The starting design is an antibody Fv, with heavy (HC) and light (LC) chains each numbered sequentially, modelled against an ArsC family transcriptional regulator from Robiginitomaculaceae.

Target: MQFYGLKTCDTCRKAQKELRGAGREFAVIDVRADGVSTEKLQIWAGKTGWNTLLNTRSTSWRNLDATDKDQMDEARAIKLMTKNPTLIKRPVIELGAVLLVGWNPQTKQALGL

Starting design: VH: EVQLVESGGGLVQPGGSLRLSCAASGFTISDVEMSWVRQAPGKGLEWVSVIDLDGYTDYADSVKGRFTISRHNSKNTLYLQMNSLRAEDTAVYYCARDEGYLDVWGQGTTVTVSS VL: DIVMTQSPSFLSASVGDRVTITCRASQGVFNDLAWYQQKPGKAPKLLIYAANTLQSGVPSRFSGSGSGTEFTLTISSLQPEDFATYYCQQSWGSLRLTFGQGTKLEIK

Predicted structure:
Amino acid sequence: MQFYGLKTCDTCRKAQKELRGAGREFAVIDVRADGVSTEKLQIWAGKTGWNTLLNTRSTSWRNLDATDKDQMDEARAIKLMTKNPTLIKRPVIELGAVLLVGWNPQTKQALGL
Amino acid sequence: EVQLVESGGGLVQPGGSLRLSCAASGFTISDVEMSWVRQAPGKGLEWVSVIDLDGYTDYADSVKGRFTISRHNSKNTLYLQMNSLRAEDTAVYYCARDEGYLDVWGQGTTVTVSS
Amino acid sequence: DIVMTQSPSFLSASVGDRVTITCRASQGVFNDLAWYQQKPGKAPKLLIYAANTLQSGVPSRFSGSGSGTEFTLTISSLQPEDFATYYCQQSWGSLRLTFGQGTKLEIK
């Protein structure tokens, strides 16, 4: 199980604590420090849709130039998330072939929590 | 169980102030976005304000500069300070847990702004 | 702000009918659309999020479809408890939310 998040993200820390409390083992990947490749984001977008991955409610989104946010599509979203990993919704969890996005009831149910 | 309970509504004169409270249980309010939504008598739903995980706030234009959203994390309580109240602020006020959609709602508290 | 327009504003139907409510956005919101049910004197209840994802505990007769600017809520076989007001809501591009004006569904 691969856990993609940020060290400074409170939700990510709480998610990891809950997973460890349930006896789950996982690798932790910091999306800023380690990066997420364009190829990885293309695979993720293919599984969930780019708009599921892109966090338009974040400070990183608010700070973008208006022209970067205009006429959004998959290619632009992936380019933005590659360059600005904090635009990726957190956490992203790879569980085999299954991709889980966010720490929400659906993600917890899929993990047996 | 997950619950939101609003309080602090009442009758107030135009130009007056009121503070609404929303007590959360079953989850931690600092882990999520939280919103206030209001509904005037016989009218539809109107989003009022939000506070995010980092404490960033936003407001509907109709209340900006008059209303302030805040939270007290150790009390697990959300607040809406309403100043310079107007007749058009008369509504039922709901707090809600916000993930871009509002999955948990309180039962609402009524604010009446009248002479 | 993105304006959400529902149609019809009022709908009269019988138990067992298939009903459809439409929501249009003034600009594209992709799948960032939710549907709510509200009964008189009660708080709204989330039915559908992400345009077509059914909230836990919501009966399967409810479904959502659409993307971009046009969205539909469908009730496949209307039940007595479904008479209520329905709202759509978008959340694209910011923390700001906007609701449709509502659709009141009444018994025929």
């Amino acid at each position: 199980m691969q856990f993609y998040g940020l060290k400074t993200c409170d939700t990510c820390r709480k998610a990891q604590k809950e997973l460890r409390g349930a006896g789950r083992e996982f690798a932790v990947i910091d999306v800023r420090a380690d990066g997420v490749s364009t190829e990885k984001l293309q695979i993720w977008a293919g599984k969930t849709g780019w708009n599921t991955l892109l966090n338009t409610r974040s400070t990183s989104w608010r700070n973008l130039d208006a022209t970067d946010k205009d006429q959004m599509d998959e290619a632009r979203a992936i380019k933005l998330m590659t360059k600005n990993p904090t635009l990726i919704k957190r956490p992203v969890i790879e569980l085999g072939a299954v991709l889980l996005v966010g720490w929400n009831p659906q993600t917890k149910q899929a993990l047996g929590l | 169980e997950v619950q939101l309970v609003e309080s602090g509504g009442g009758l107030v004169q135009p130009g007056g102030s009121l503070r609404l409270s929303c007590a959360a249980s079953g989850f931690t309010i600092s882990d999520v976005e939280m919103s206030w939504v209001r509904q005037a008598p016989g009218k539809g739903l109107e989003w009022v304000s939000v506070i995010d995980l980092d404490g960033y706030t936003d407001y509907a234009d109709s209340v900006k500069g008059r209303f302030t959203i805040s939270r007290h994390n150790s009390k697990n309580t959300l607040y809406l300070q309403m100043n310079s109240l107007r007749a058009e602020d008369t509504a039922v006020y709901y707090c809600a847990r916000d993930e871009g959609y509002l999955d948990v709602w309180g039962q609402g508290t009524t604010v009446t702004v009248s002479s | 702000d993105i304006v959400m327009t529902q149609s019809p504003s009022f709908l009269s139907a019988s138990v067992g009918d298939r009903v459809t409510i439409t929501c249009r956005a003034s600009q594209g919101v992709f799948n960032d659309l939710a549907w709510y049910q509200q009964k008189p004197g009660k708080a709204p209840k989330l039915l559908i999020y992400a345009a077509n994802t059914l909230q836990s505990g919501v009966p399967s007769r409810f479904s959502g479809s659409g993307s971009g600017t046009e969205f539909t809520l469908t009730i496949s076989s209307l039940q007595p408890e479904d008479f209520a007001t329905y709202y759509c809501q978008q959340s694209w591009g910011s923390l700001r939310l906007t609701f449709g004006q509502g659709t009141k569904l009444e018994i025929k």

HC E33 and D98 form salt bridges with target R57, HC D31 with target K14, and HC D52 with target R62. LC F30 and W92 cover a largely hydrophobic target patch around W50 and M72, while the backbone of LC G93 and S94 hydrogen-bonds to the target around T56. Every structure and effect described here is computed by prediction, not measured.

LC L95 rests against target R57. Is LC L95->Y predicted to be a help, a hindrance or neither?

Result: A large hindrance. The mutant has no reliable modelled pose, so the cause is uncertain, though the ring may fit this site less well than leucine.

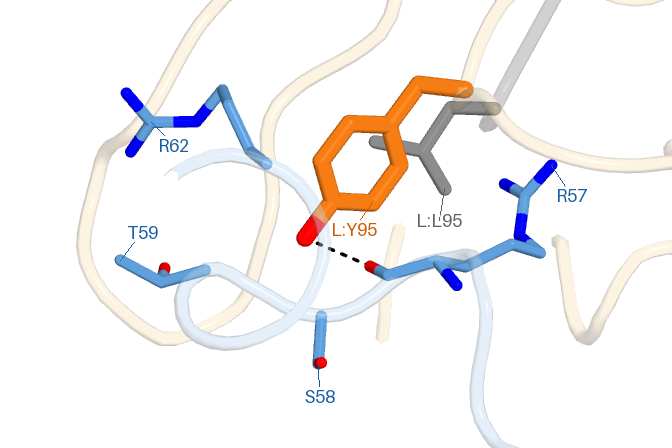
LC L95->Y, with the old side chain gray, the new one orange, and target R57, S58, T59 and R62 blue. Each close-up shows one of several predicted models, with close polar atoms joined by dashes; the text follows the consensus of the predictions, so the two can differ.

HC E99, in CDR-H3, only grazes target R57. Does HC E99->Y improve or worsen predicted binding?

Result: It improves it, and this mutant becomes the incumbent, the best design so far. Y99 packs against target N104 and P105, while HC Y101 gains a hydrogen bond to target Q106 and LC Y49 packs against that same residue. Aromatic rings pair well with proline, which probably helps anchor this edge.

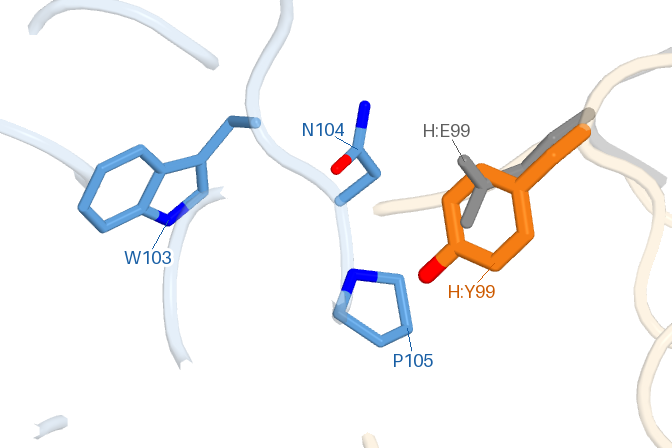
HC E99->Y with target W103, N104 and P105.

HC Y99 now lies against target N104 and P105. Is HC Y99->D expected to help or harm binding?

Result: It harms. D99 merely brushes target R57, and HC Y101 loses its bond to target Q106. HC D54 gains a hydrogen bond to target T59, but HC D31 stops packing on target K14 and nears the like-charged target D10. Aspartate seems unable to replace the ring's surface.

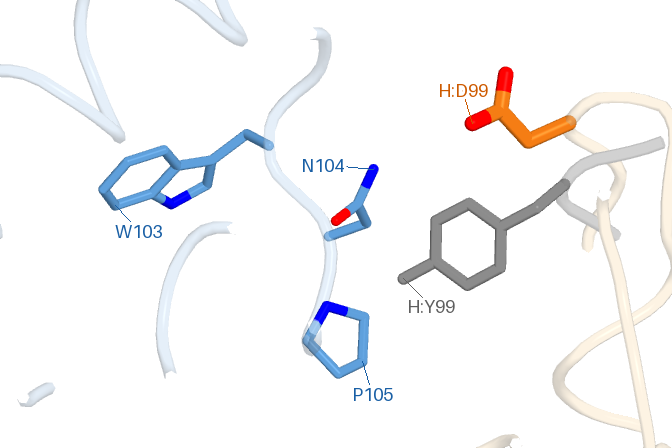
HC Y99->D with target W103, N104 and P105.

HC E33, in CDR-H1, forms a salt bridge with target R57. Does HC E33->Y make the binder stickier in the model?

Result: Yes, stickier, and the new incumbent carries both Y33 and Y99. Y33 packs against target R57 and hydrogen-bonds to its backbone. HC Y56 gains packing on target T59, and the LC L95 backbone bonds to target R57. With HC D98 still pairing with the arginine's charge, a ring may be worth more here than another acid.

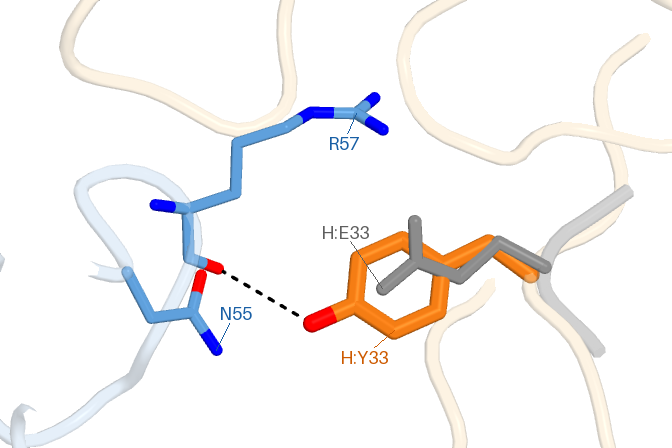
HC E33->Y with target N55 and R57.

HC Y99 packs against target N104 and P105. Going by predicted binding, would you keep HC Y99->N or drop it?

Result: Drop it; binding is predicted to suffer greatly. N99 hardly reaches target R57. HC Y101 and LC Y49 lose their gains at target Q106, and HC D31 its packing on target K14. Since asparagine is neutral, the missing ring is a likelier cause than charge.

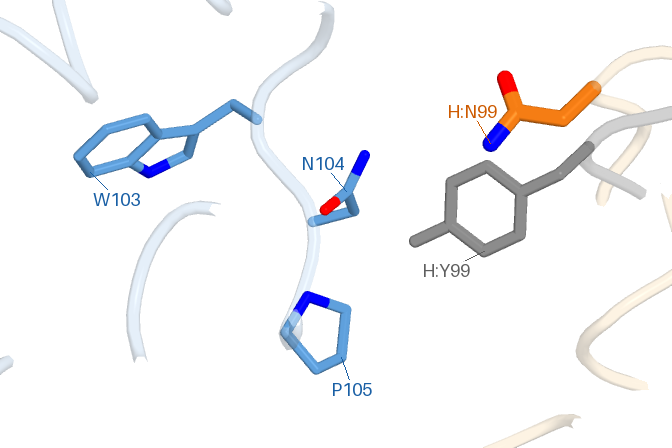
HC Y99->N with target W103, N104 and P105.

LC L95 packs against target R57 and bonds to it through its backbone. Would you rate LC L95->R positive, negative or null for predicted affinity?

Result: Negative, most likely. R95 keeps the backbone bond and adds a hydrogen bond to target T59, but loses the packing and approaches target R62. Repulsion probably compounds the loss of leucine's fit.

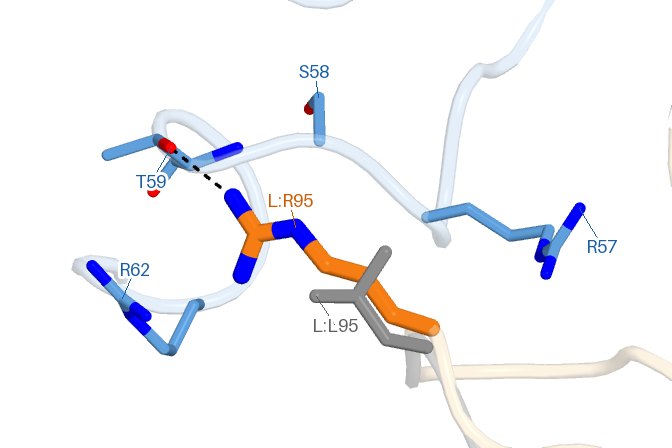
LC L95->R with target R57, S58, T59 and R62.

The backbone of LC G93, in CDR-L3, hydrogen-bonds to target T56 and W61. What is your verdict on LC G93->W for predicted binding?

Result: A large hindrance. W93 packs against target W61 and K69, but its backbone bond to target T56 goes, as does that of LC S94. LC W92 trades target W61 for N51, and HC Y56 leaves target T59. A side chain here probably displaces a closely fitted loop.

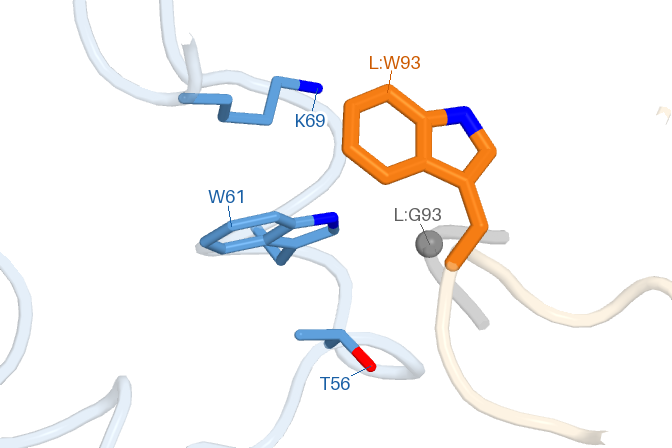
LC G93->W with target T56, W61 and K69.

LC W92 lies against target W50, T56, W61 and M72. Can you tell whether LC W92->Y improves or worsens predicted binding?

Result: Neither; it looks neutral, and the incumbent keeps W92. Y92 retains target T56 and W61 but not W50 or M72, suggesting that a smaller aromatic supplies the packing that matters most.

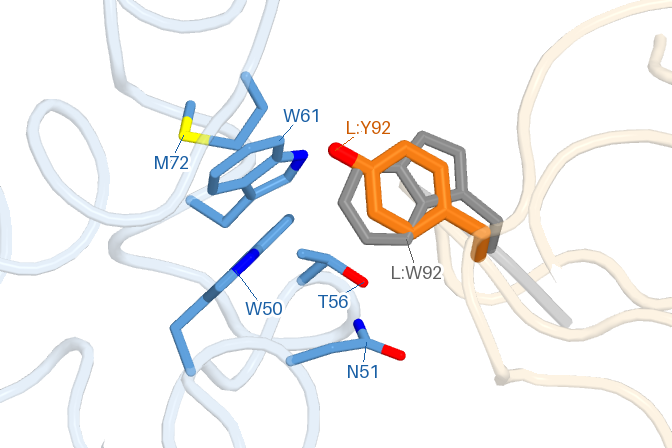
LC W92->Y with target W50, N51, T56, W61 and M72.

HC Y99 sits against target N104 and P105. With HC Y33 in place, does the reversion HC Y99->E help or harm computed binding?

Result: It harms. E99 again only skims target R57, and HC Y56 loses its packing on target T59. The ring at 99 appears to matter even alongside Y33.

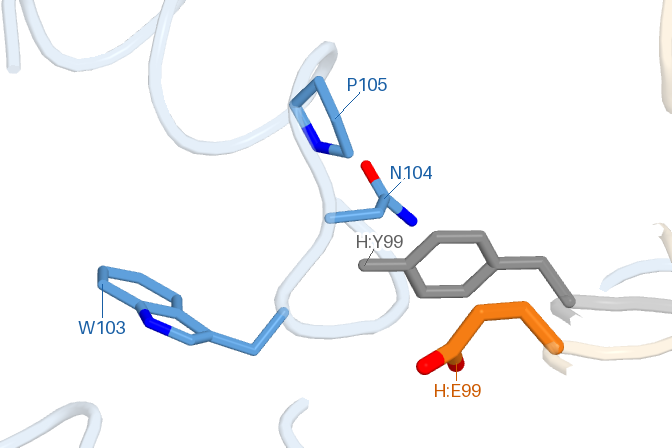
HC Y99->E with target W103, N104 and P105.

LC G93 meets target T56 and W61 through backbone hydrogen bonds. Is LC G93->I predicted to make the binder stickier?

Result: No, far less sticky. I93 packs against target W61 but loses the backbone bonds. LC W92 again shifts from target W61 to N51, HC Y56 leaves target T59, and LC Y49 loses its bond to target Q106. As with tryptophan, the loop seems to need glycine's small size or flexibility.

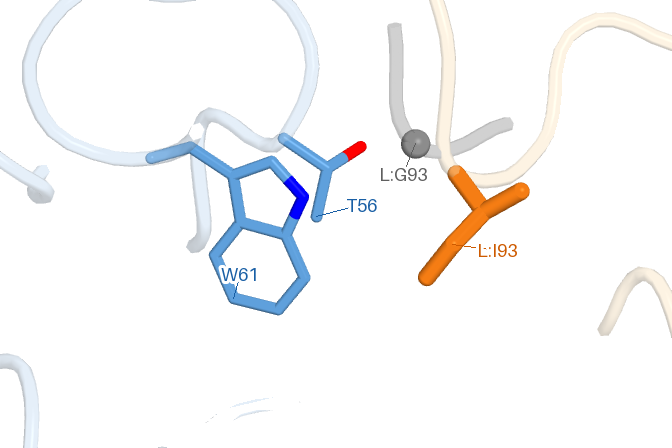
LC G93->I with target T56 and W61.

HC D103, at the base of CDR-H3, has only slight contact with target P105. On the model's evidence, would you keep HC D103->N or drop it?

Result: Drop it; predicted binding falls sharply. N103 has the same slight contact, so the interface offers no explanation. The aspartate may help shape its own loop.

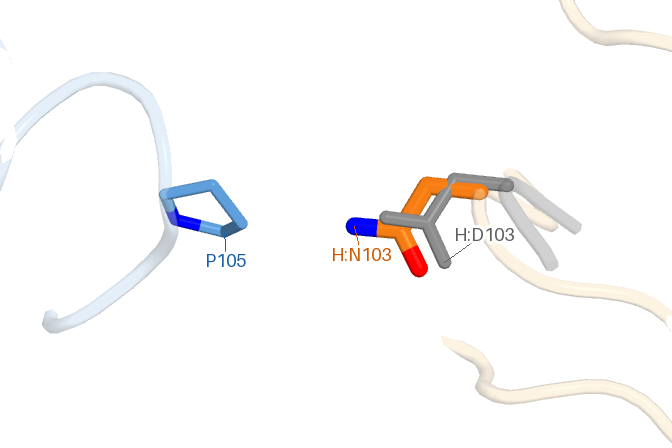
HC D103->N with target P105.

LC F30, in CDR-L1, covers target W50, N51 and M72. How would you rate LC F30->E for predicted affinity?

Result: Strongly negative, most likely. The model finds no dependable pose. Putting a charge in place of a ring against tryptophan and methionine is a plausible cause.

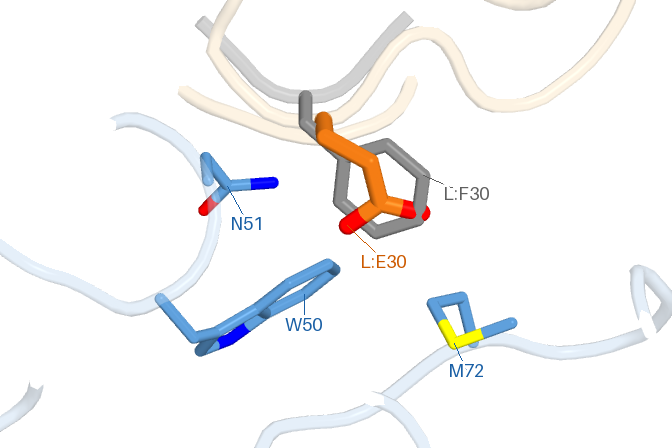
LC F30->E with target W50, N51 and M72.

LC D32 lightly touches target N51 and T56. Is LC D32->A a predicted help, a hindrance or neither?

Result: A large hindrance. A32 makes no consistent contact with the target. Losing such light contacts hardly explains the drop, so D32 may support the neighboring loops.

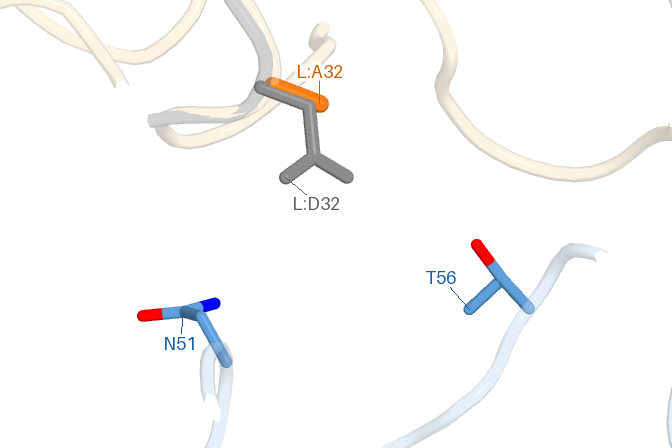
LC D32->A with target N51 and T56.

HC L53, in CDR-H2, just reaches target T11. Should HC L53->Y improve or worsen modelled binding?

Result: It worsens it. Y53 only brushes target T11, N55 and R90, while the HC D31 backbone gains a bond to target T11. The ring finds no firm packing, but the contacts leave the decline unexplained.

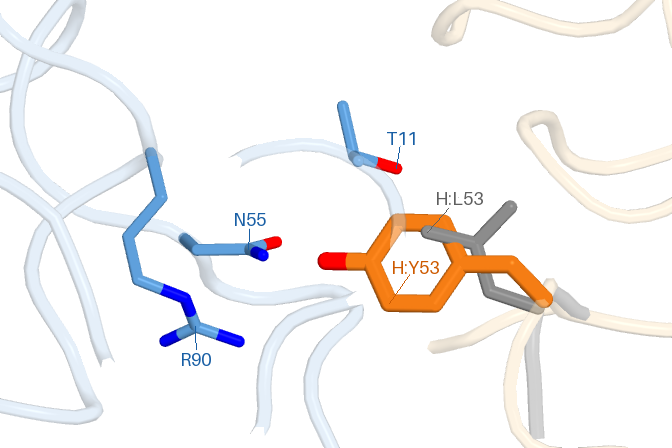
HC L53->Y with target T11, N55 and R90.

LC L95 holds target R57 by packing and a backbone bond. Is LC L95->M predicted to help or harm binding?

Result: It harms. M95 keeps the same contacts, so they do not reveal why. Given the tyrosine and arginine mutants, leucine's compact, branched shape may simply fit best.

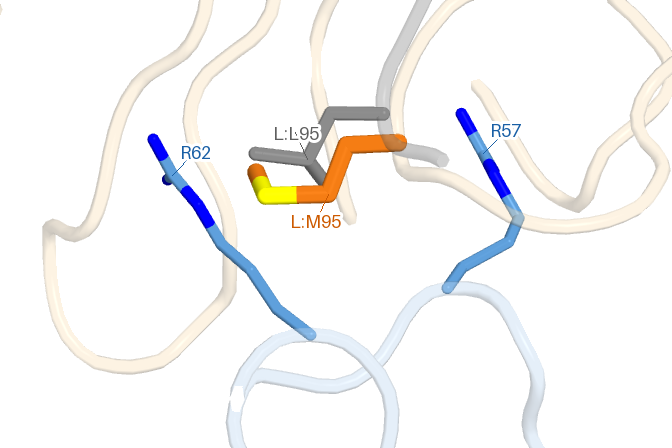
LC L95->M with target R57 and R62.

The best design overall carries HC E33->Y + HC E99->Y. It is predicted to bind better than the start, with moderate confidence in the modelled interface.

Final design: VH: EVQLVESGGGLVQPGGSLRLSCAASGFTISDVYMSWVRQAPGKGLEWVSVIDLDGYTDYADSVKGRFTISRHNSKNTLYLQMNSLRAEDTAVYYCARDYGYLDVWGQGTTVTVSS VL: DIVMTQSPSFLSASVGDRVTITCRASQGVFNDLAWYQQKPGKAPKLLIYAANTLQSGVPSRFSGSGSGTEFTLTISSLQPEDFATYYCQQSWGSLRLTFGQGTKLEIK

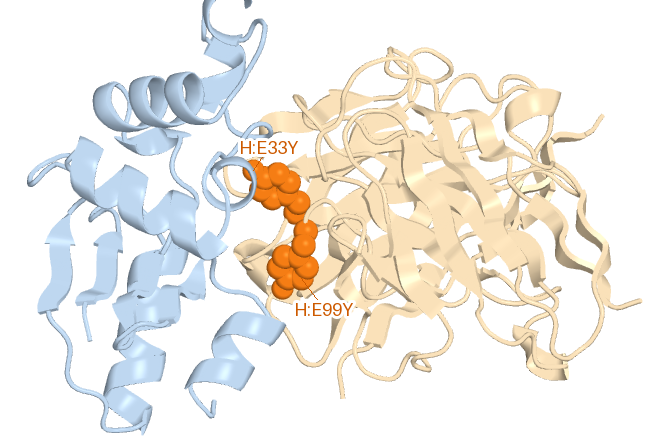
The whole final complex, with the target pale blue, the binder pale orange and the changed side chains as orange spheres.

The predictions favor a binder that surrounds target R57 with a tyrosine at HC 33 and a leucine at LC 95, alongside the salt bridge from HC D98, whose replacement is untested. They also favor an aromatic ring at HC 99 against target N104 and P105, and F30 on the LC against target W50 and M72. At LC 92, tryptophan and tyrosine serve about equally, while LC 93 does best as glycine, with its backbone bonded to target T56 and W61.

The predictions argue against bulk at LC 93, acids or asparagine at HC 99, glutamate at LC 30, tyrosine at HC 53, and tyrosine, methionine or arginine at LC 95. They also favor keeping HC D103 and LC D32, which scarcely touch the target yet prove costly to change in the model.